Side-chain changes in an antibody Fv modelled against acyl carrier protein

The target was a bacterial acyl carrier protein, a small acidic protein that carries growing acyl chains. The site was largely helical, with exposed hydrophobic side chains among many carboxylates. All structures and effects on binding described here were computed, not measured.

Target sequence: MGTEILAIRVKRVISEVLGVPEYEVTDEAIFVEDLGADSLDIVELVMALEEEFDHDVPENSLADLRTVGDVVNYLTSHKDSL

Starting antibody: VH: QVQLQESGPGLVKPSETLSLTCTVSGGSINEFGGLWGWIRQPPGKGLEWIGSIIQAESTYYNPSLKSRVTISVDTSKNQFSLKMNSMTAADTAVYYCAREYIIPSGKSRYRVTIYVDYWGQGTLVTVSS VL: QSALTQPPSVSGAPGQRVAISCTGSSANILSDNGVHWYQQLPRTAPKLLIYGGDKRASGVPDRFSGSQSGTSASLVITGLQPEDEADYFCQSFERRDTRLVFGTGTKVTVL

Backbone model:
Amino acid sequence: MGTEILAIRVKRVISEVLGVPEYEVTDEAIFVEDLGADSLDIVELVMALEEEFDHDVPENSLADLRTVGDVVNYLTSHKDSL
Amino acid sequence: QVQLQESGPGLVKPSETLSLTCTVSGGSINEFGGLWGWIRQPPGKGLEWIGSIIQAESTYYNPSLKSRVTISVDTSKNQFSLKMNSMTAADTAVYYCAREYIIPSGKSRYRVTIYVDYWGQGTLVTVSS
Amino acid sequence: QSALTQPPSVSGAPGQRVAISCTGSSANILSDNGVHWYQQLPRTAPKLLIYGGDKRASGVPDRFSGSQSGTSASLVITGLQPEDEADYFCQSFERRDTRLVFGTGTKVTVL
């Protein structure tokens, strides 16, 4: 799966879970400040990404997922399982 | 096994603030996705969710109580607390602390649900002059 | 705020089947949210019986089962036993308001 296709799929999941338009889901967008996510939204998002990509997210990795770009970079770094 | 124990006063005067603490043992309140809540039951009546806190950060409150409720965490003591302002006779109830758990909500894509997997034994709070 | 609606009471003789309904409104659409069930024995805290619509909690006998369809859910007790005499509550999670919603409660009486 190409990196651009992975990023598009990630942003689509984020748009669906958070209920925001895809055009607002930029790499720089901060989940809390820019997209209005709270801690429950973040848990829901992680569960949705694990389901979409069939990839477990280790507990210690979740604390650092602040922006959309952080999630894209994380999944790109682990794409050998995608 | 996780155990929950409520502590606090059993009697509160009208208009004053209730303050309850839940001590967690057999587990860490800091666990990732940790979801901790308060539920009450007036004598002879049903259960009412008061609010929950996740990751010691985000709080969610019953809209009917939100203006007078605060839930907080003290990680150094492995405890979480409830403060409820402006108590009235209608607030007389058994108060339970709870551990809550998040799972997928069946077959709906990207939907979750929350249930209570552990309850404290409850503490009766009476509001009386 | 609306609770989930349950019958106030149901009864059955030992060995019989009883069913407890739990009905939501369109704002509390049960088919998408999974319904959970709790048993509350006299003078005790509630305990989890069923979660996610149909999954039994650890230690819960096979005679307890859950199902749901549309805006409604059901808890069924087969082979009713005297120790099943208790209050039963359903509960859902309403994502729009981010809240737990409990049912009105049902007292099961064993005749």

Numbering runs sequentially along each chain. In the starting model, heavy CDR-H2 met target Asp38, Ser39 and Leu40, while CDR-H3 reached target Val43, Met47 and the surface around Val17 and Ala48. Light CDR-L3 faced target Asp41 and Glu44.

The first design was heavy p.Ile102Tyr + light p.Arg95Ser. Heavy Ile102 had rested on target Val43 and Met47, and light Arg95 had lain against Leu40 and formed salt bridges with Asp41 and Glu44. The pair was predicted to impair binding. No reliable pose emerged; crowding by tyrosine, loss of the positive charge, or both may have been responsible.

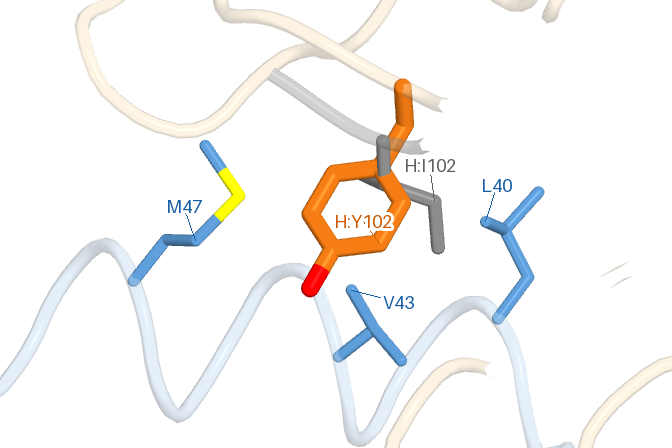
Heavy p.Ile102Tyr beside target Leu40, Val43 and Met47, with the old side chain gray, the new one orange and target residues blue. Throughout, dashed lines are the polar contacts of just the one model drawn; the description keeps to bonds found in a majority of the models.

Heavy p.Ile54Val + p.Ile102Lys altered the isoleucines touching target Ser39 and Leu40, and Val43 and Met47, respectively. These changes were expected to hurt. The complex could not be placed with confidence, perhaps because lysine brought charge to a hydrophobic patch, even on this acidic target.

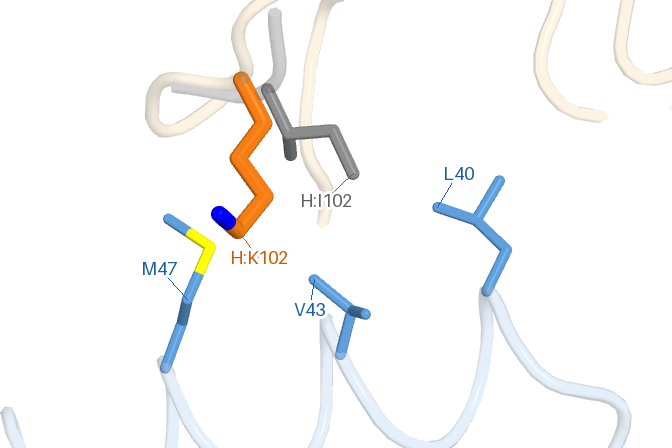
Heavy p.Ile102Lys with target Leu40, Val43 and Met47.

Heavy p.Gly33Lys + p.Gln55Asn replaced residues in CDR-H1 and CDR-H2 that had no steady target contact. Binding was predicted to improve, and this became the best design so far. Lys33 lay against target Glu59 as heavy Phe32 lost that contact, and Asn55 grazed Ser39. Heavy Arg111 gained a salt bridge to target Glu44 and a hydrogen bond to the Val17 backbone, although some CDR-H2 contacts with Ser39 lapsed. Added positive charge plausibly suited the acidic surface, but neither change was tested alone.

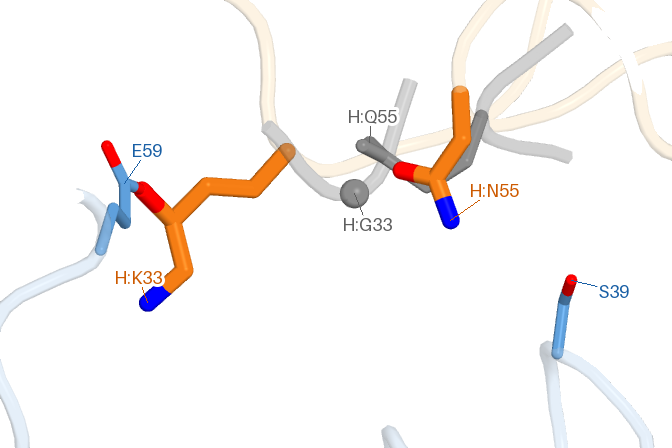
Heavy p.Gly33Lys + p.Gln55Asn with target Ser39 and Glu59.

On that background came heavy p.Pro104Asp + light p.Arg95Gly. The proline had contacted target Met47, and the arginine now paired with Asp38 as well as Asp41 and Glu44. A large impairment was predicted, with no dependable pose. Both changes made the antibody more negative, and both probably disturbed loop shape.

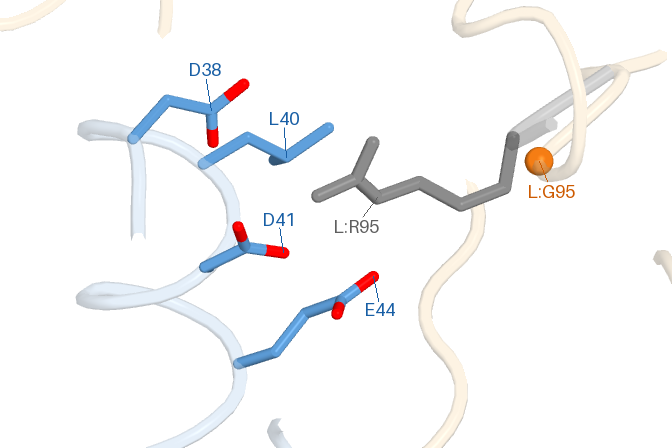
Light p.Arg95Gly with target Asp38, Leu40, Asp41 and Glu44.

In heavy p.Tyr60Asn + p.Arg111Lys, the original tyrosine had covered target Asp38 and Leu40 and hydrogen-bonded to the Leu40 backbone, while the arginine had engaged Val17 and Glu44. The combination was expected to hurt. Neither replacement held a steady contact, and heavy Val112 lost its backbone hydrogen bond to target Glu44. Asparagine probably lacked the ring's reach, and lysine, despite its charge, lacked arginine's broad hydrogen-bonding group.

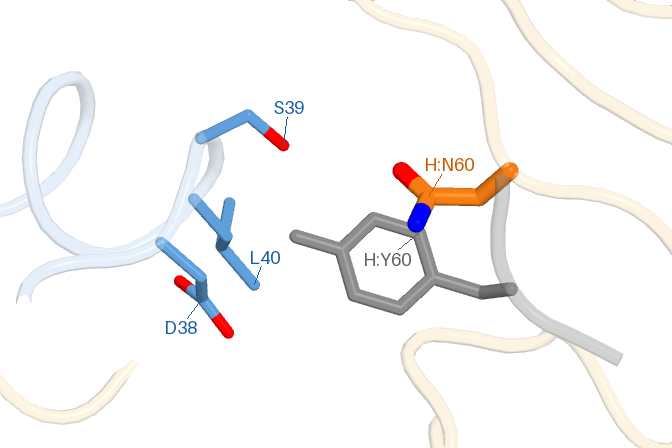
Heavy p.Tyr60Asn with target Asp38, Ser39 and Leu40.

Heavy p.Arg109Asn + light p.Arg95Ser exchanged arginines that had touched target Glu51 and the acidic cluster around Asp41, respectively. Predicted binding fell sharply. The pose was uncertain, consistent with a cost for removing positive charge opposite so many carboxylates.

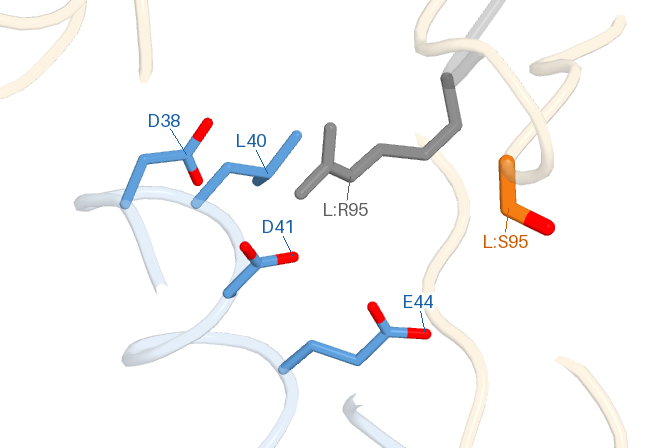
Light p.Arg95Ser with target Asp38, Leu40, Asp41 and Glu44.

Heavy p.Ile102Thr + light p.Arg95Leu revisited the isoleucine on target Val43 and the arginine at the acidic cluster. This was predicted to impair binding. The antibody adopted a different pose, with Thr102 on target Ser39 and Leu40, and Leu95 on Val46 and Ala63. Leucine could not form the salt bridges, which may have helped fix the original orientation.

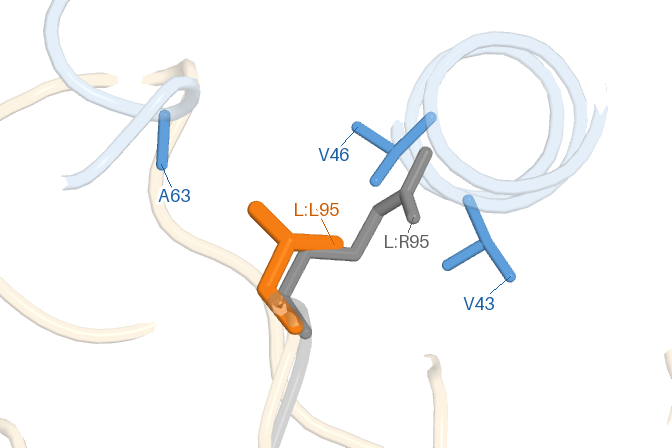
Light p.Arg95Leu with target Val43, Val46 and Ala63, the earlier antibody laid onto the new pose.

Heavy p.Arg111Tyr + p.Val112Tyr changed adjacent CDR-H3 residues. Arg111 had contacted target Val17 and Glu44, and Val112 had sat against Glu44 and Met47. The changes were expected to hurt considerably. No convincing complex formed; the rings may have been too bulky, and the Arg111 salt bridge was no longer possible.

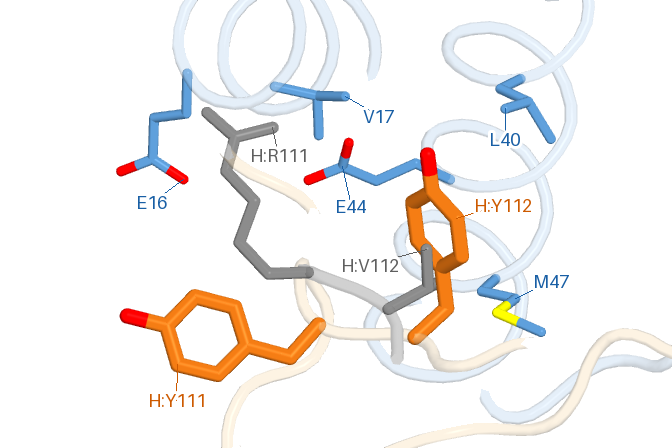
Heavy p.Arg111Tyr + p.Val112Tyr with target Glu16, Val17, Leu40, Glu44 and Met47.

Heavy p.Arg109Pro + p.Arg111Ser replaced the CDR-H3 arginines facing target Glu51 and Glu44. The predicted loss of binding was large, and the model settled on no clear pose. Charge removal was a likely cause, possibly compounded by proline constraining the loop.

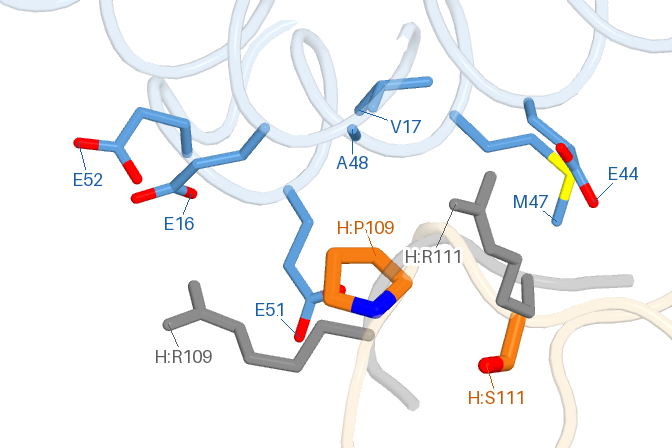
Heavy p.Arg109Pro + p.Arg111Ser laid onto the earlier pose, with target residues including Val17, Glu44 and Glu51.

Light p.Arg95Val + p.Thr98Trp altered the salt-bridging arginine and a threonine that only brushed target Leu40. Binding was predicted to be much impaired. Without a trustworthy pose, lost charge pairing could not be distinguished from crowding by tryptophan.

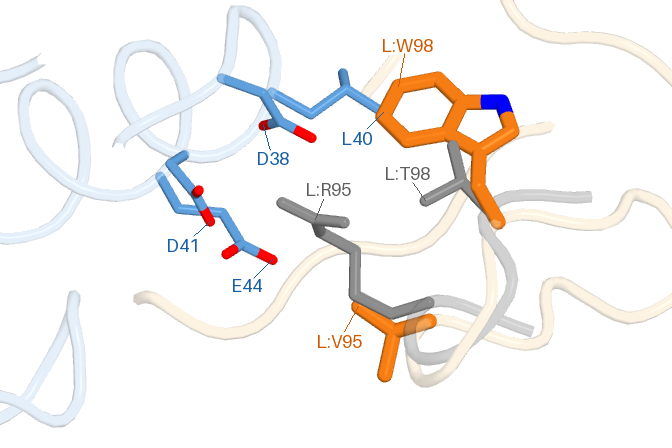
Light p.Arg95Val + p.Thr98Trp laid onto the earlier pose, with target Asp38, Leu40, Asp41 and Glu44.

Heavy p.Ser58Ile + p.Tyr60Asp addressed CDR-H2, where the serine had hydrogen-bonded to target Ser39 and the tyrosine had covered Asp38 and Leu40. These changes were expected to hurt badly, and no reliable pose was found. Isoleucine offered no hydroxyl, and aspartate would probably have been repelled by target Asp38.

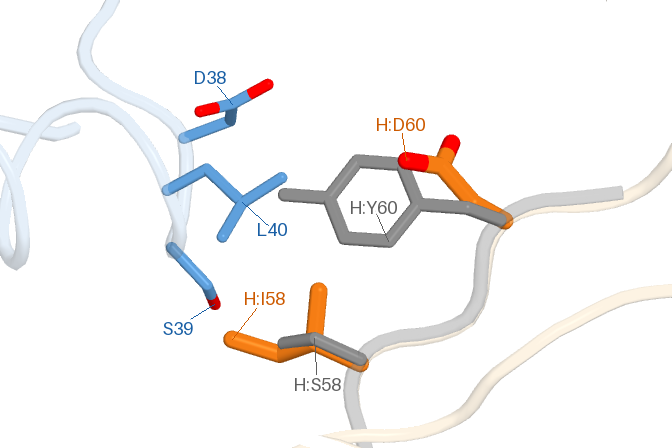
Heavy p.Ser58Ile + p.Tyr60Asp laid onto the earlier pose, with target Asp38, Ser39 and Leu40.

Heavy p.Asn30Thr + p.Gly106Ser involved CDR-H1 and CDR-H3 positions without steady target contacts. The pair was expected to help and was carried forward. Neither new residue engaged the target, but heavy Tyr110 gained packing on target Val13 and Glu16, and heavy Ile102 on Met47. Heavy Arg109 and Val112 lost contact with Glu51 and Met47, respectively. Any benefit was presumably indirect, through loop conformation.

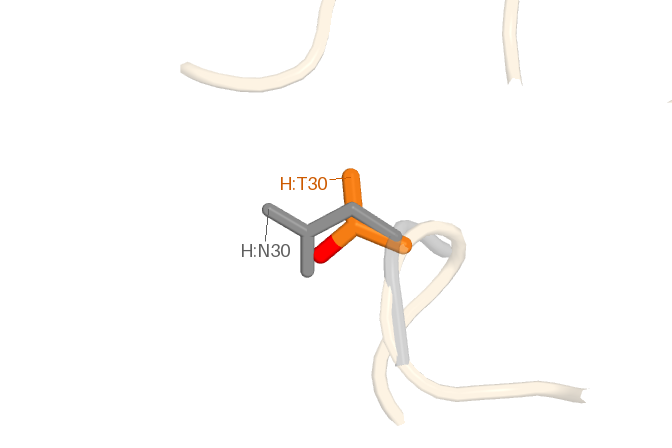
Heavy p.Asn30Thr, with no target residue close enough to draw.

Heavy p.Lys33Asp + light p.Phe93His followed. The lysine had lain against target Glu59, and the phenylalanine had just reached Leu40. Binding was predicted to suffer greatly. The pose became uncertain, plausibly because aspartate faced an acidic surface, although histidine may also have disturbed CDR-L3.

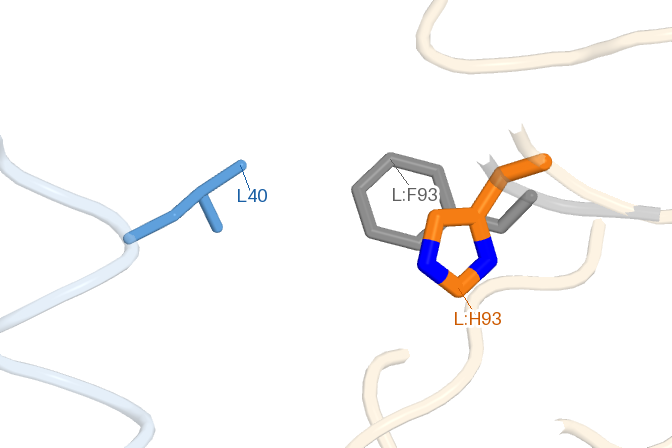
Light p.Phe93His laid onto the earlier pose, with target Leu40.

Heavy p.Gly34Val + light p.Leu100Val changed CDR-H1 and CDR-L3 residues that made no lasting contact with the target. Binding was predicted to improve, making this the best design so far. Neither valine formed a steady contact, but heavy Phe32 settled onto target Val43, Glu59 and Leu62. Heavy Lys33 left Glu59, and light Arg95 lost its bridge to Asp38. Replacing a flexible glycine may have repositioned CDR-H1, though the light change could also have contributed.

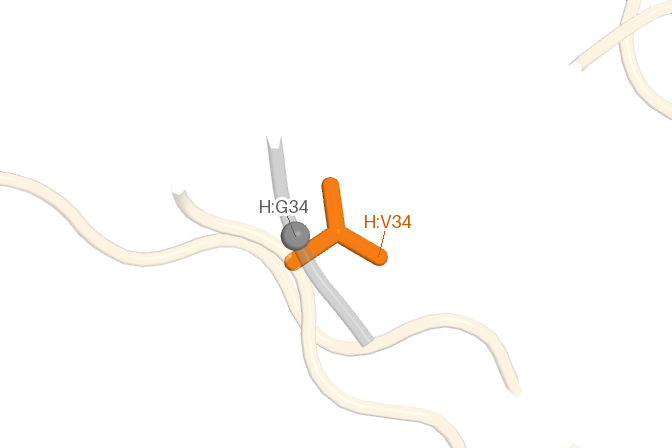
Heavy p.Gly34Val, with no target residue within drawing range.

In heavy p.Tyr110Asn + light p.Thr98Glu, the original tyrosine had spanned target Val13, Glu16, Val17, Ala48, Glu51 and Glu52, with hydrogen bonds to Glu51 and Glu52. The threonine had skimmed Leu40. A large impairment was predicted. Asn110 reached only target Glu16 and Val17, and heavy Arg111 lost its hydrogen bonds and salt bridge. Light Glu98 sat close to target Asp38, so lost packing and charge repulsion probably both mattered.

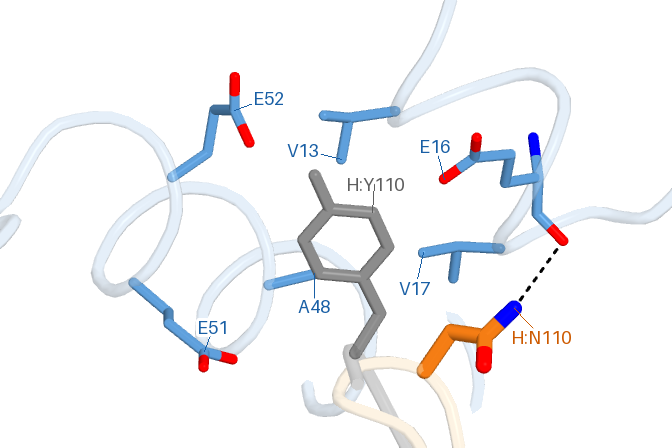
Heavy p.Tyr110Asn with target Val13, Glu16, Val17, Ala48, Glu51 and Glu52.

Heavy p.Ile54Val + light p.Thr98Leu replaced an isoleucine against target Ser39 and the threonine near Leu40. The changes were expected to hurt. Val54 touched both Ser39 and Leu40, while Leu98 made only glancing contact with Asp38 and Leu40. These contacts did not explain the result.

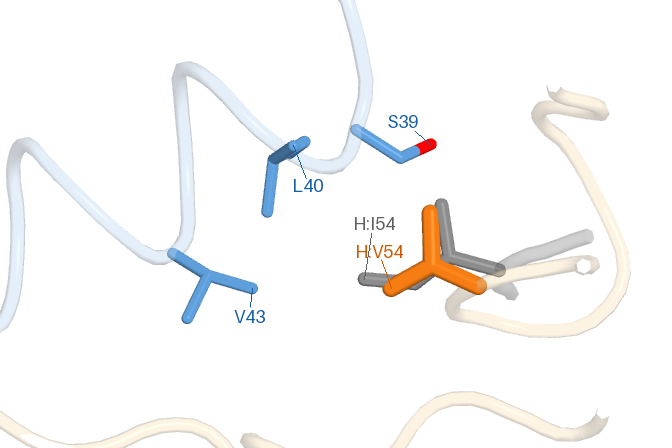
Heavy p.Ile54Val with target Ser39, Leu40 and Val43.

Heavy p.Ser58Asn + light p.Ile29Ser changed the serine that contacted target Asp38 and hydrogen-bonded to Ser39, along with a CDR-L1 residue lacking steady contact. Predicted binding was essentially unchanged, and the changes were not retained. Asn58 preserved the hydrogen bonds to Ser39, suggesting that another small polar residue could serve. Heavy Ile54 gained contact with target Leu40, while heavy Tyr60 lost its Asp38 packing and its bond to the Leu40 backbone.

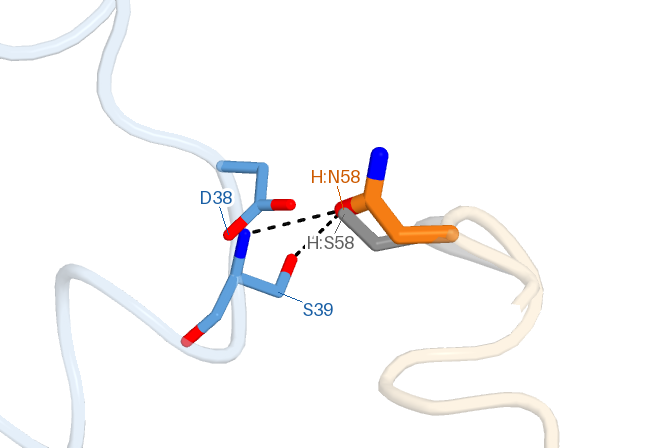
Heavy p.Ser58Asn with target Asp38 and Ser39.

The best design overall carried heavy p.Asn30Thr + p.Gly33Lys + p.Gly34Val + p.Gln55Asn + p.Gly106Ser + light p.Leu100Val. It was predicted to bind far better than the starting antibody, with a confidently modelled interface in which heavy Lys33 lay on target Met47 and formed a salt bridge with Glu50.

Final antibody: VH: QVQLQESGPGLVKPSETLSLTCTVSGGSITEFKVLWGWIRQPPGKGLEWIGSIINAESTYYNPSLKSRVTISVDTSKNQFSLKMNSMTAADTAVYYCAREYIIPSSKSRYRVTIYVDYWGQGTLVTVSS VL: QSALTQPPSVSGAPGQRVAISCTGSSANILSDNGVHWYQQLPRTAPKLLIYGGDKRASGVPDRFSGSQSGTSASLVITGLQPEDEADYFCQSFERRDTRVVFGTGTKVTVL

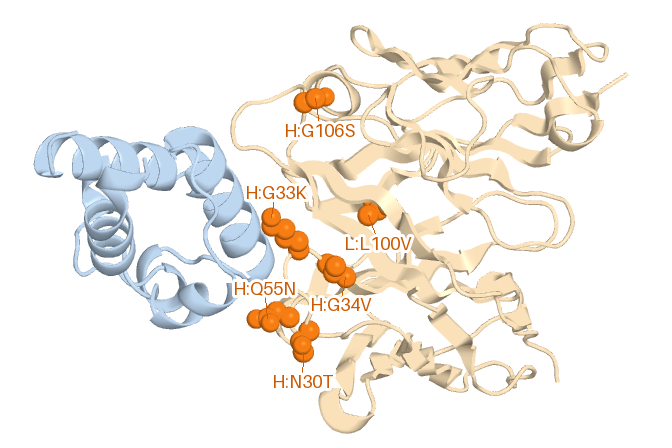
The final complex, with the target pale blue, the antibody pale orange and side chains that differ from the start as orange spheres.

Because changes came in pairs, the preferences at single positions remained inferences. The predictions favored positive residues opposite the target's carboxylates: arginine at light 95 for Asp41 and Glu44, arginine at heavy 111 for Glu44, and lysine at heavy 33 near Glu50. They favored aromatic rings at heavy 110 over target Val13, Val17 and Ala48, at heavy 60 over Asp38 and Leu40, and at heavy 32 over Val43, Val46 and Leu62. Target Val43 and Met47 suited compact nonpolar partners, heavy Ile102 and Pro104, while Ser39 suited serine or asparagine at heavy 58. Predicted gains came from changing loop residues that had made no steady contact, leaving the established contact residues in place. The predictions argued against removing the interface arginines, adding acidic side chains, shrinking the contacting tyrosines, or putting charge or extra bulk against target Val43 and Met47.